Engineer: The target is an AraC family transcriptional regulator from Cytophagales.

Target sequence: MNEEIVYINNMSSPRDILLVSQALEHLGLRVKEIEIGAAAYMNPEEVERGIIGKALENIGYALVDPEAKLFTERIRSLISAFIDDMLRRPQHISLEEYLEQECKESFGFICQRFQTISGQRLRTYYKRMRIERAKILLNHSLTLQEIAAKLDFKSAKHLARTFKEVTGQAASAYIKRQLLTSMQKIV

Starting minibinder: MSEFDEIEYILDKSEREPLSAREQFRLFKFAQKMQQFLGRGLSARAQDLYDRVRAFFPRLSRQ

Here is the predicted structure of the unmutated complex.
Amino acid sequence: MNEEIVYINNMSSPRDILLVSQALEHLGLRVKEIEIGAAAYMNPEEVERGIIGKALENIGYALVDPEAKLFTERIRSLISAFIDDMLRRPQHISLEEYLEQECKESFGFICQRFQTISGQRLRTYYKRMRIERAKILLNHSLTLQEIAAKLDFKSAKHLARTFKEVTGQAASAYIKRQLLTSMQKIV
Amino acid sequence: MSEFDEIEYILDKSEREPLSAREQFRLFKFAQKMQQFLGRGLSARAQDLYDRVRAFFPRLSRQ
């Protein structure tokens, strides 16, 4: 009997590995290898893929095509790399040009496919990632004006509005909370 | 055998015959690992193998 493999979305931590492994073994599968995103197992009772998929869905996971999973992970990695490069260089190509060059696909196709697979709009994801990086820069005492320039926001005002939209709190409140947390750790 | 040598061997095999689950798992994990370095750049060999792994999975889906 040959080993079988499935690819699994919504796994991100060792806890997910444990939960998925337990679910598969409960179905009578013998897990041979499991890591974030994939599991290989023996299937002596010939459990159907549809039953496996439903069992995983019941606990918050999903079977996914490996091509689709690699695609979305690639797009997320490229966006992270783009933000890192943007922070290192004062001038850069657009995100659209970058992704088109790296993926050799139109930006429209990339956006549509990313949304279809992940359930997220690509530009919304990009906005969130820039705000996550803005948090780091605020902790290093950069001004909103400096951060807006570094992360390609139209202005400090635009960054401030977006920061509150994404995080639910003003940037100034975020900085104050981080300072209070740091003072507590010193004690 | 280095990890790159192993991946290349598996990819070459895939052009002649179906891969086992374990071999597919190895290719998948290799692609995920290489994607961590896209911003810093991949060596020419790493990039070539990564591109070949990405091309393998669409062929698998079309079967």

Analyst: All structures and binding effects here are computed predictions, not measurements.

Engineer: Binder Gln32 hydrogen-bonds to target Glu73, and binder Pro58 rests against target Glu67. After p.Gln32Leu+p.Pro58Ala, does the binder bind more or less avidly?

Analyst: Far more avidly, the prediction suggests, so this mutant becomes the parent sequence. Leu32 trades the hydrogen bond for contact with target Leu70, Ala58 only grazes Glu67, and binder Ser61 gains a hydrogen bond to target Asp65. Nonpolar contact may help, as may ridding the binder's third helix of a proline, but neither mutation is isolated.

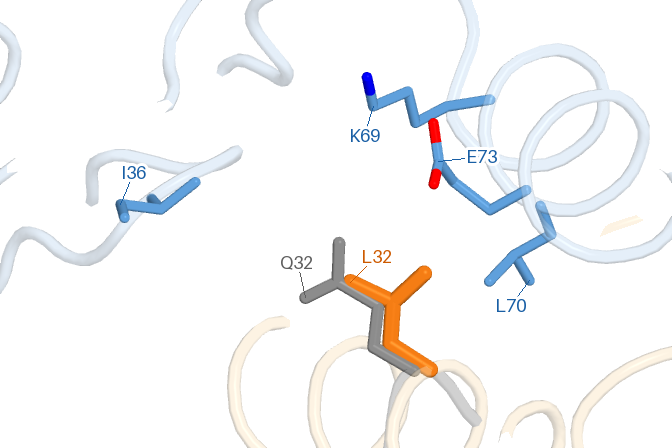
Binder p.Gln32Leu, with the old side chain gray, the new one orange, and target Ile36, Lys69, Leu70 and Glu73 blue. Throughout, dashed lines are the polar contacts of just the one model drawn; only those that persist from model to model count as bonds in the text.

Engineer: Binder Leu38 touches target Leu78, and binder Ala58 grazes target Glu67. How does p.Leu38Phe+p.Ala58Asn change affinity?

Analyst: It lowers predicted affinity, so the parent sequence stays. Phe38 reaches target Arg74 as well as Leu78, and Asn58 meets Glu67, but contacts with target Ile5 and Ile34 thin out. Either larger side chain might shift the binder against the target's strands.

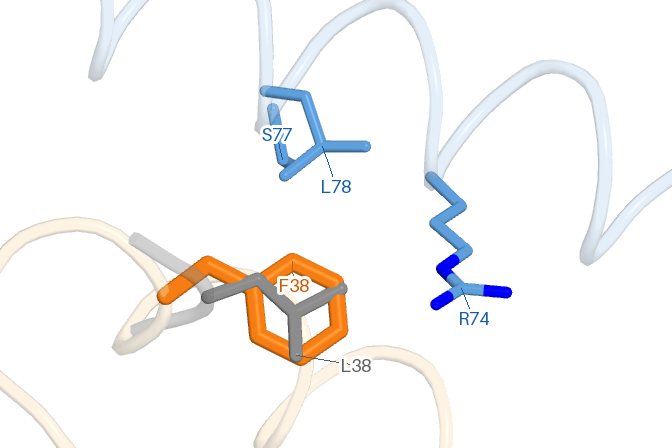
Binder p.Leu38Phe beside target Arg74, Ser77 and Leu78.

Engineer: Binder Tyr9 makes no lasting target contact. Should I expect p.Tyr9Arg to leave binding intact, or change it?

Analyst: Expect it to leave binding intact. Arg9, in the first helix, also stays off the target, which probably explains the indifference. The parent sequence is unchanged.

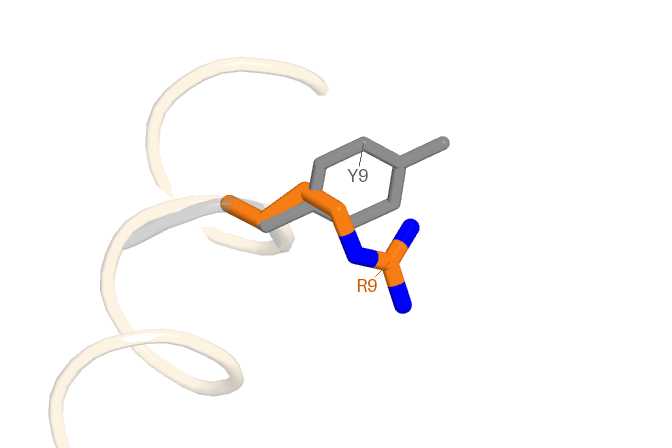
Binder p.Tyr9Arg, with no target residue close enough to draw.

Engineer: Binder Ala21, in the second helix, lies against target Glu3, Glu4 and Ile5. After p.Ala21Leu, is binding more or less avid?

Analyst: Apparently neither; predicted binding looks about the same, and the mutation is not kept. Leu21 retains Ile5 but otherwise moves to target Glu33, Ala38, Ala39 and Ala40, while binder Phe25 also changes partners. The interface seems to absorb the bulk by rearranging.

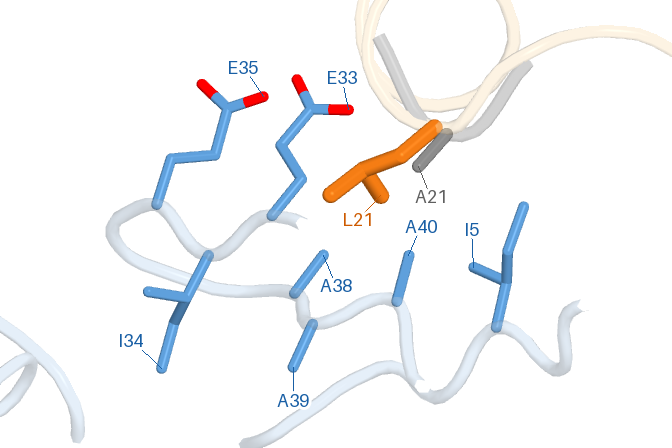
Binder p.Ala21Leu, with the old binder laid onto the new pose, near target Ile5, Glu33, Ala38, Ala39 and Ala40.

Engineer: How does p.Leu38Tyr, at the binder's contact with target Leu78, change affinity?

Analyst: It probably lowers it, going by the prediction, so Leu38 stays. Tyr38 touches target Arg74 and Leu78, while binder Gln24 leaves target Ile5. Both happen in the Phe38 mutant too, suggesting that a ring fits this helical surface less well than leucine.

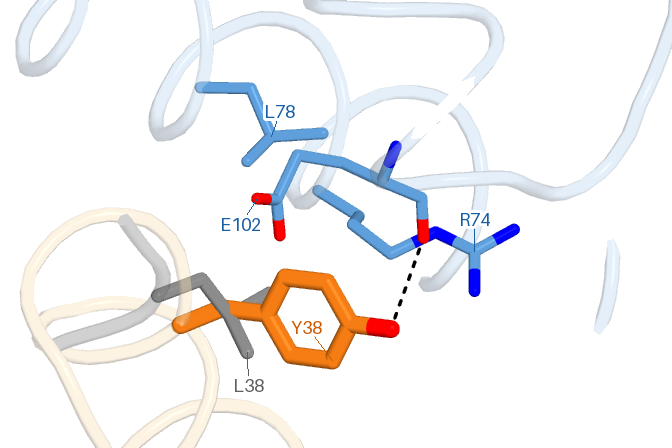
Binder p.Leu38Tyr beside target Arg74, Leu78 and Glu102.

Engineer: Binder Phe25 covers target Ile5, Glu33, Ile34, Glu35, Ala38 and Ala39. Should p.Phe25Leu leave binding intact, or change it?

Analyst: Leave it about intact, as modelled, though the parent sequence keeps Phe25. Leu25 touches only Ile5 and Glu33, and binder Lys29 gains a salt bridge to Glu35. A smaller hydrophobic residue seems sufficient on these strands, perhaps helped by that bridge.

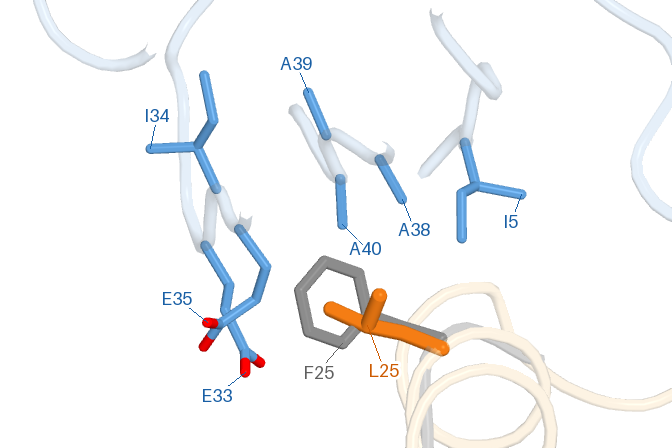
Binder p.Phe25Leu against target Ile5, Glu33, Ile34, Glu35, Ala38 and Ala39.

Engineer: With binder Phe25 on those strands and Leu38 on target Leu78, does p.Phe25Gln+p.Leu38Tyr make binding more or less avid?

Analyst: Far less avid in the prediction, and the mutant is dropped. Gln25 hydrogen-bonds to the target's Ile36 backbone but keeps only Ala38 of the ring's partners, while Tyr38 hydrogen-bonds to target Arg74. The loss exceeds that from Tyr38 alone, suggesting that polar bonds cannot replace hydrophobic cover at position 25.

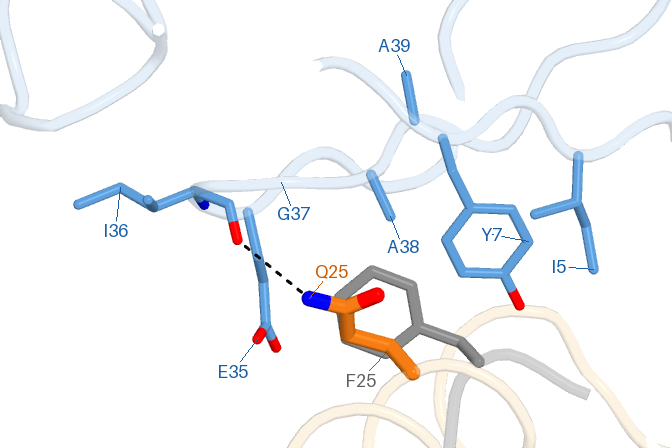
Binder p.Phe25Gln near target Ile5, Glu35, Ile36 and Ala38.

Engineer: Binder Gln35 touches target Arg74 and hydrogen-bonds to the target's Leu70 backbone and Ser77. Binder Arg54 sits near the like-charged Arg74. How does p.Gln35Glu+p.Arg54Lys change affinity?

Analyst: Computed affinity falls, so neither is kept. Glu35 contacts Leu70 and Arg74, but bonds to the arginine's backbone without forming a salt bridge, and Lys54 leaves the like charges close. Partly burying an unpaired carboxylate could be the cost, though the two effects are inseparable here.

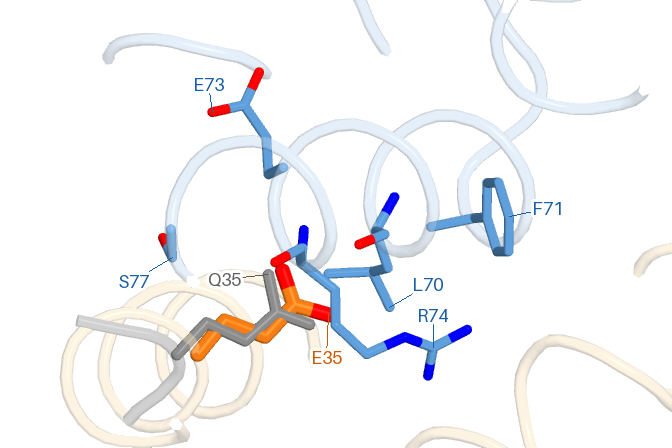
Binder p.Gln35Glu beside target Leu70, Arg74 and Ser77.

Engineer: Binder Phe28 nestles among target Tyr7, Gly37, Ala38, Pro66, Lys69 and Leu70, while binder Tyr50 brushes target Arg74. Should I expect p.Phe28Leu+p.Tyr50Phe to leave binding intact, or change it?

Analyst: Expect a large change for the worse; the parent sequence stands. Leu28 keeps only Tyr7, Pro66 and Leu70, and Phe50 has no persistent contact. Leucine may underfill the hollow where the target's strands meet its helix, although losing the Tyr50 hydroxyl could contribute.

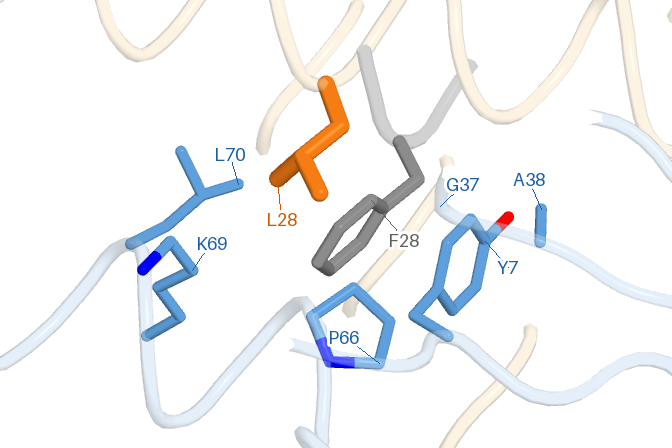
Binder p.Phe28Leu among target Tyr7, Gly37, Ala38, Pro66, Lys69 and Leu70.

Engineer: How does p.Phe28Glu alone, replacing the binder's ring in that same hollow, change affinity?

Analyst: It lowers predicted affinity sharply, so Phe28 stays. Glu28 touches target Tyr7 and forms a salt bridge with target Lys69, but gives up the ring's other contacts. A charge pair seems a poor substitute for filling this largely nonpolar site.

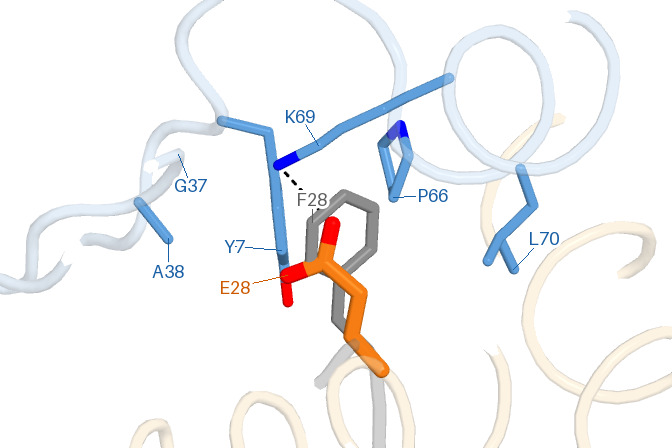
Binder p.Phe28Glu among target Tyr7, Pro66, Lys69 and Leu70.

Engineer: Binder Phe57, in the third helix, leans on target Pro66, Glu67 and Leu70. Should p.Phe57Val leave binding intact, or change it?

Analyst: Change it for the worse, by the prediction, and it is set aside. Val57 touches the same residues, but binder Phe28 loses target Ala38. Valine probably buries less surface, and its branching suits a helix less well.

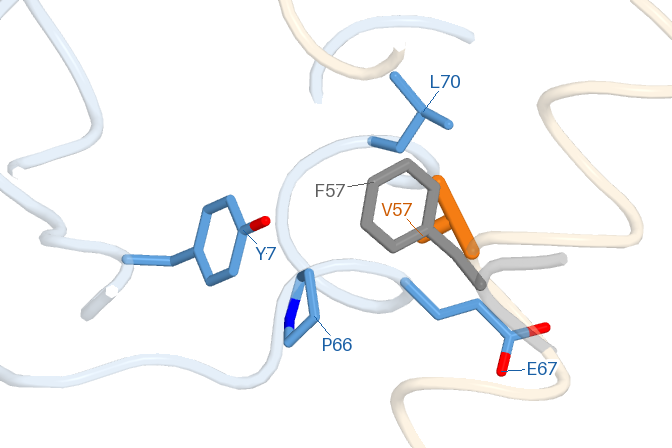
Binder p.Phe57Val beside target Tyr7, Pro66, Glu67 and Leu70.

Engineer: Binder Ala21 touches target Glu3 through Ile5, with binder Phe25 on the strands and Phe28 in the hollow. After p.Ala21Asp+p.Phe25Arg+p.Phe28Tyr, is binding more or less avid?

Analyst: Much less avid, as computed, so none carries forward. Arg25 forms salt bridges with target Glu33 and Glu35, but Asp21 brings negative charge near Glu3, and Tyr28 loses target Gly37, Ala38 and Lys69. Repulsion and lost nonpolar contact plausibly outweigh the bridges.

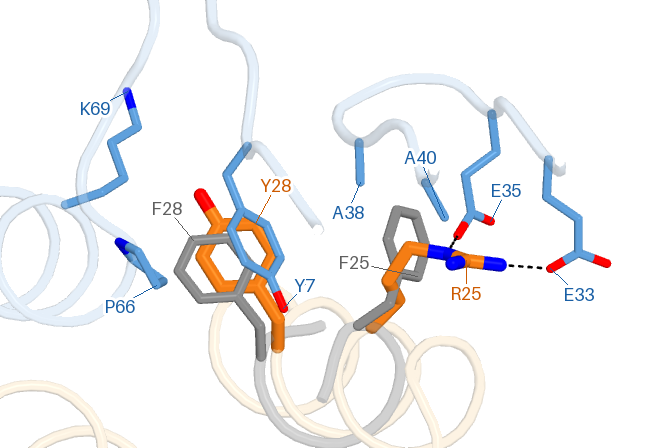
Binder p.Phe25Arg+p.Phe28Tyr near target Tyr7, Glu33, Glu35, Ala38 and Pro66.

Engineer: Binder Gln47, in the third helix, has no consistent target contact. How does p.Gln47Arg change affinity?

Analyst: It raises predicted affinity, and this mutant becomes the parent sequence. Arg47 has no consistent partner on the target either, so the contacts do not explain the gain.

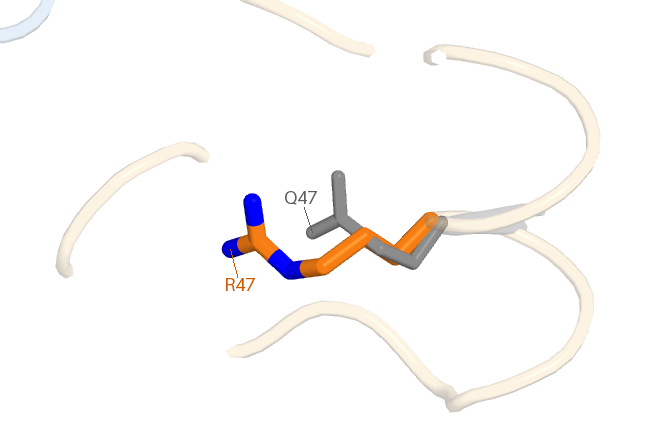
Binder p.Gln47Arg, with no target residue near enough to show.

Engineer: Binder Gln35 contacts target Leu70, Arg74 and Ser77; binder Arg40 bonds to target Ser80 and Asp84; and binder Phe57 covers target Pro66, Glu67 and Leu70. Should I expect p.Gln35Leu+p.Arg40Glu+p.Phe57Ile to leave binding intact, or change it?

Analyst: Expect it to become far weaker, so the parent sequence remains. Leu35 cannot hydrogen-bond to the Leu70 backbone, Glu40 loses the Ser80 bond and Asp84 salt bridge, and Ile57 no longer reaches Leu70. Any of these losses could matter.

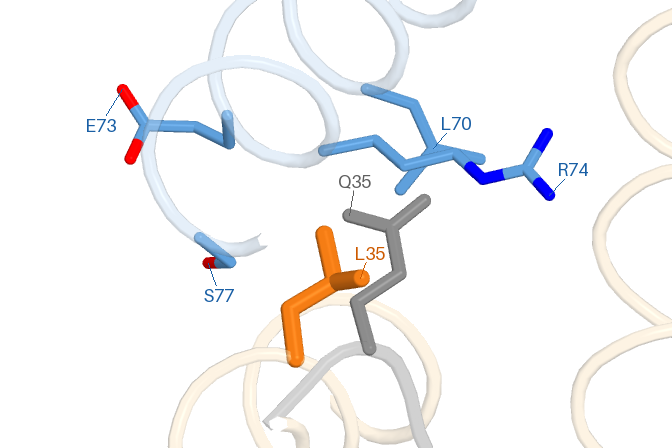
Binder p.Gln35Leu beside target Leu70, Glu73, Arg74 and Ser77.

Engineer: Binder Tyr9 is off the interface, binder Arg22 skims target Glu3, and binder Leu32 touches target Leu70 and Glu73. After p.Tyr9Arg+p.Arg22Leu+p.Leu32Gln, does it bind more or less avidly?

Analyst: More avidly, it seems from the prediction, and all three enter the parent sequence. Arg9 stays clear of the target, Leu22 meets target Glu33, and the restored Gln32 hydrogen-bonds to Glu73 again. Binder Gln24 and Lys29 gain hydrogen bonds to target Tyr7 and the Ile36 backbone, respectively. Better seating may explain the gain; no single mutation can be credited, but Leu32 appears dispensable.

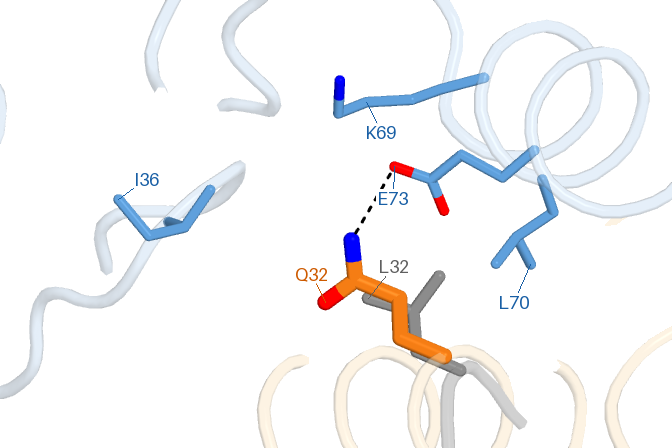
Binder p.Leu32Gln beside target Ile36, Lys69, Leu70 and Glu73.

Engineer: Binder Arg54 now lies against target Arg74, and binder Phe57 against target Tyr7, Pro66, Glu67 and Leu70. How does p.Arg54Gln+p.Phe57Ile change affinity?

Analyst: Predicted affinity drops steeply, and both are discarded. The mutant cannot be placed reliably on the target, so its contacts are unknown. Losing the ring may contribute, as the Val57 mutant suggests.

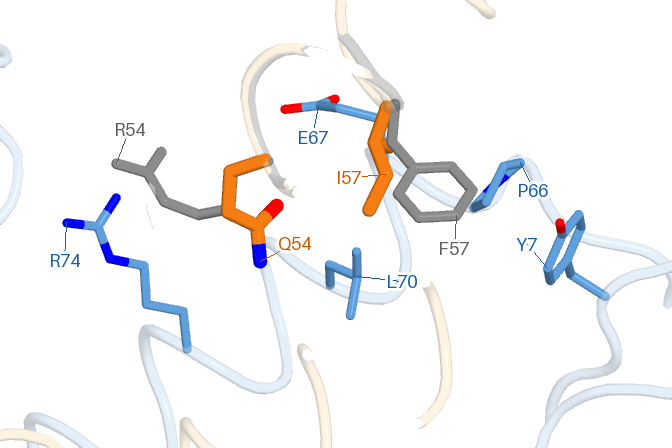
Binder p.Arg54Gln+p.Phe57Ile, laid onto the earlier design's pose, near target Tyr7, Pro66, Glu67, Leu70 and Arg74.

Engineer: Binder Ala21 contacts target Glu3 through Ile5, binder Arg54 meets target Arg74, and binder Leu60 just reaches target Pro66. Should p.Ala21His+p.Arg54Leu+p.Leu60Asn leave binding intact, or change it?

Analyst: Change it greatly for the worse, as modelled, so the parent sequence holds. His21 hydrogen-bonds to the Glu3 and Glu4 backbone, Leu54 touches target Leu70 and Arg74, and Asn60 disengages. Binder Leu22 loses target Glu33, and binder Gln24 loses target Ile5 and Tyr7. Histidine might displace those neighbors, but the other mutations could also be responsible.

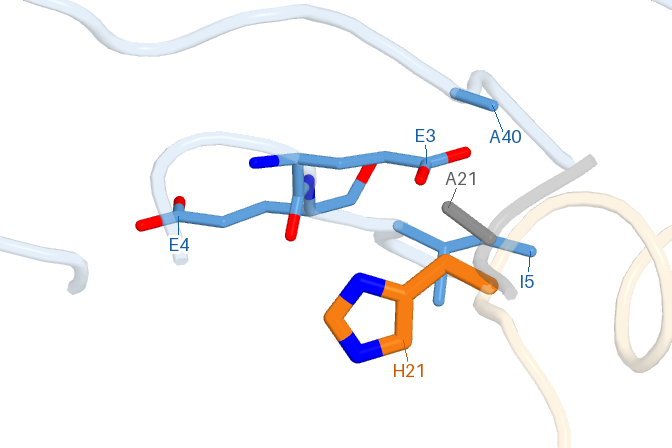
Binder p.Ala21His beside target Glu3, Glu4, Ile5 and Ala40.

Engineer: Binder Ile10 has no stable target contact, binder Lys29 engages target Glu35 and the Ile36 backbone, and binder Gln35 meets target Arg74 and Ser77. After p.Ile10Leu+p.Lys29Ala+p.Gln35Asp, is binding more or less avid?

Analyst: Far less avid, the prediction indicates, and the mutant is not kept. Leu10 remains away from the target, Ala29 loses the hydrogen bond and hardly reaches target Glu35, and Asp35 keeps only its backbone bond to Ser77. Binder Gln32 also leaves target Glu73 for the Ile36 backbone. The shorter side chains probably cannot span the gap.

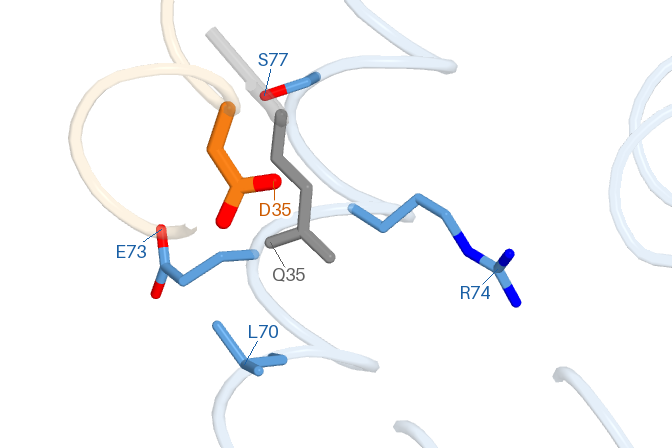
Binder p.Gln35Asp beside target Leu70, Glu73, Arg74 and Ser77.

Engineer: Which design is best overall?

Analyst: The one carrying p.Tyr9Arg+p.Arg22Leu+p.Gln47Arg+p.Pro58Ala. It is predicted to bind far better than the start, with a confidently modelled interface.

Final sequence: MSEFDEIERILDKSEREPLSALEQFRLFKFAQKMQQFLGRGLSARARDLYDRVRAFFARLSRQ

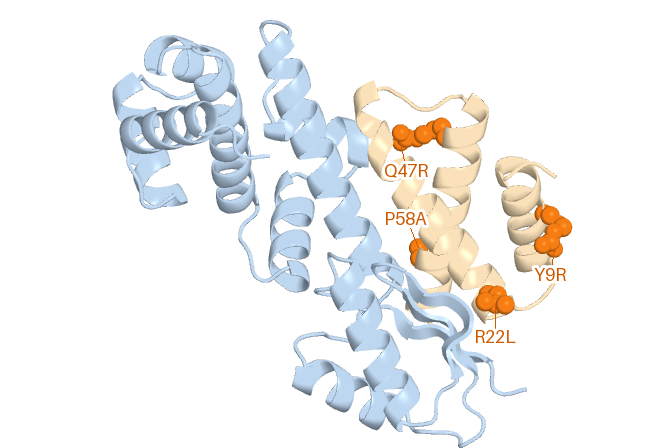
The whole final complex, with the target pale blue, the binder pale orange, and side chains that differ from the start as orange spheres.

Engineer: What does this target want from a binder?

Analyst: The predictions favor a hydrophobic center: binder Phe28 in the hollow around target Tyr7, Pro66 and Leu70, binder Phe57 on the adjoining target helix, and phenylalanine or leucine at binder position 25 on the strands. At the binder's edges, position 21 accepts alanine or leucine, while 38 prefers leucine to a ring.

Around that center, the favored design uses long polar side chains: Gln24 to target Tyr7, Lys29 to the target's Ile36 backbone, Gln32 to target Glu73, and Gln35 along target Arg74. It keeps binder Arg54 despite the nearby like charge, although that position never changes alone. Binder Arg47 helps for unclear reasons, while Leu22 and Ala58 have support only in combinations.

The predictions argue against shrinking the binder's rings at 28 and 57 and against an acid at 28. Combined mutants also caution against acids at 21 or 35 and polar residues at 25. Avoid trading the central nonpolar contacts for a salt bridge or hydrogen bond, even where the target offers a partner.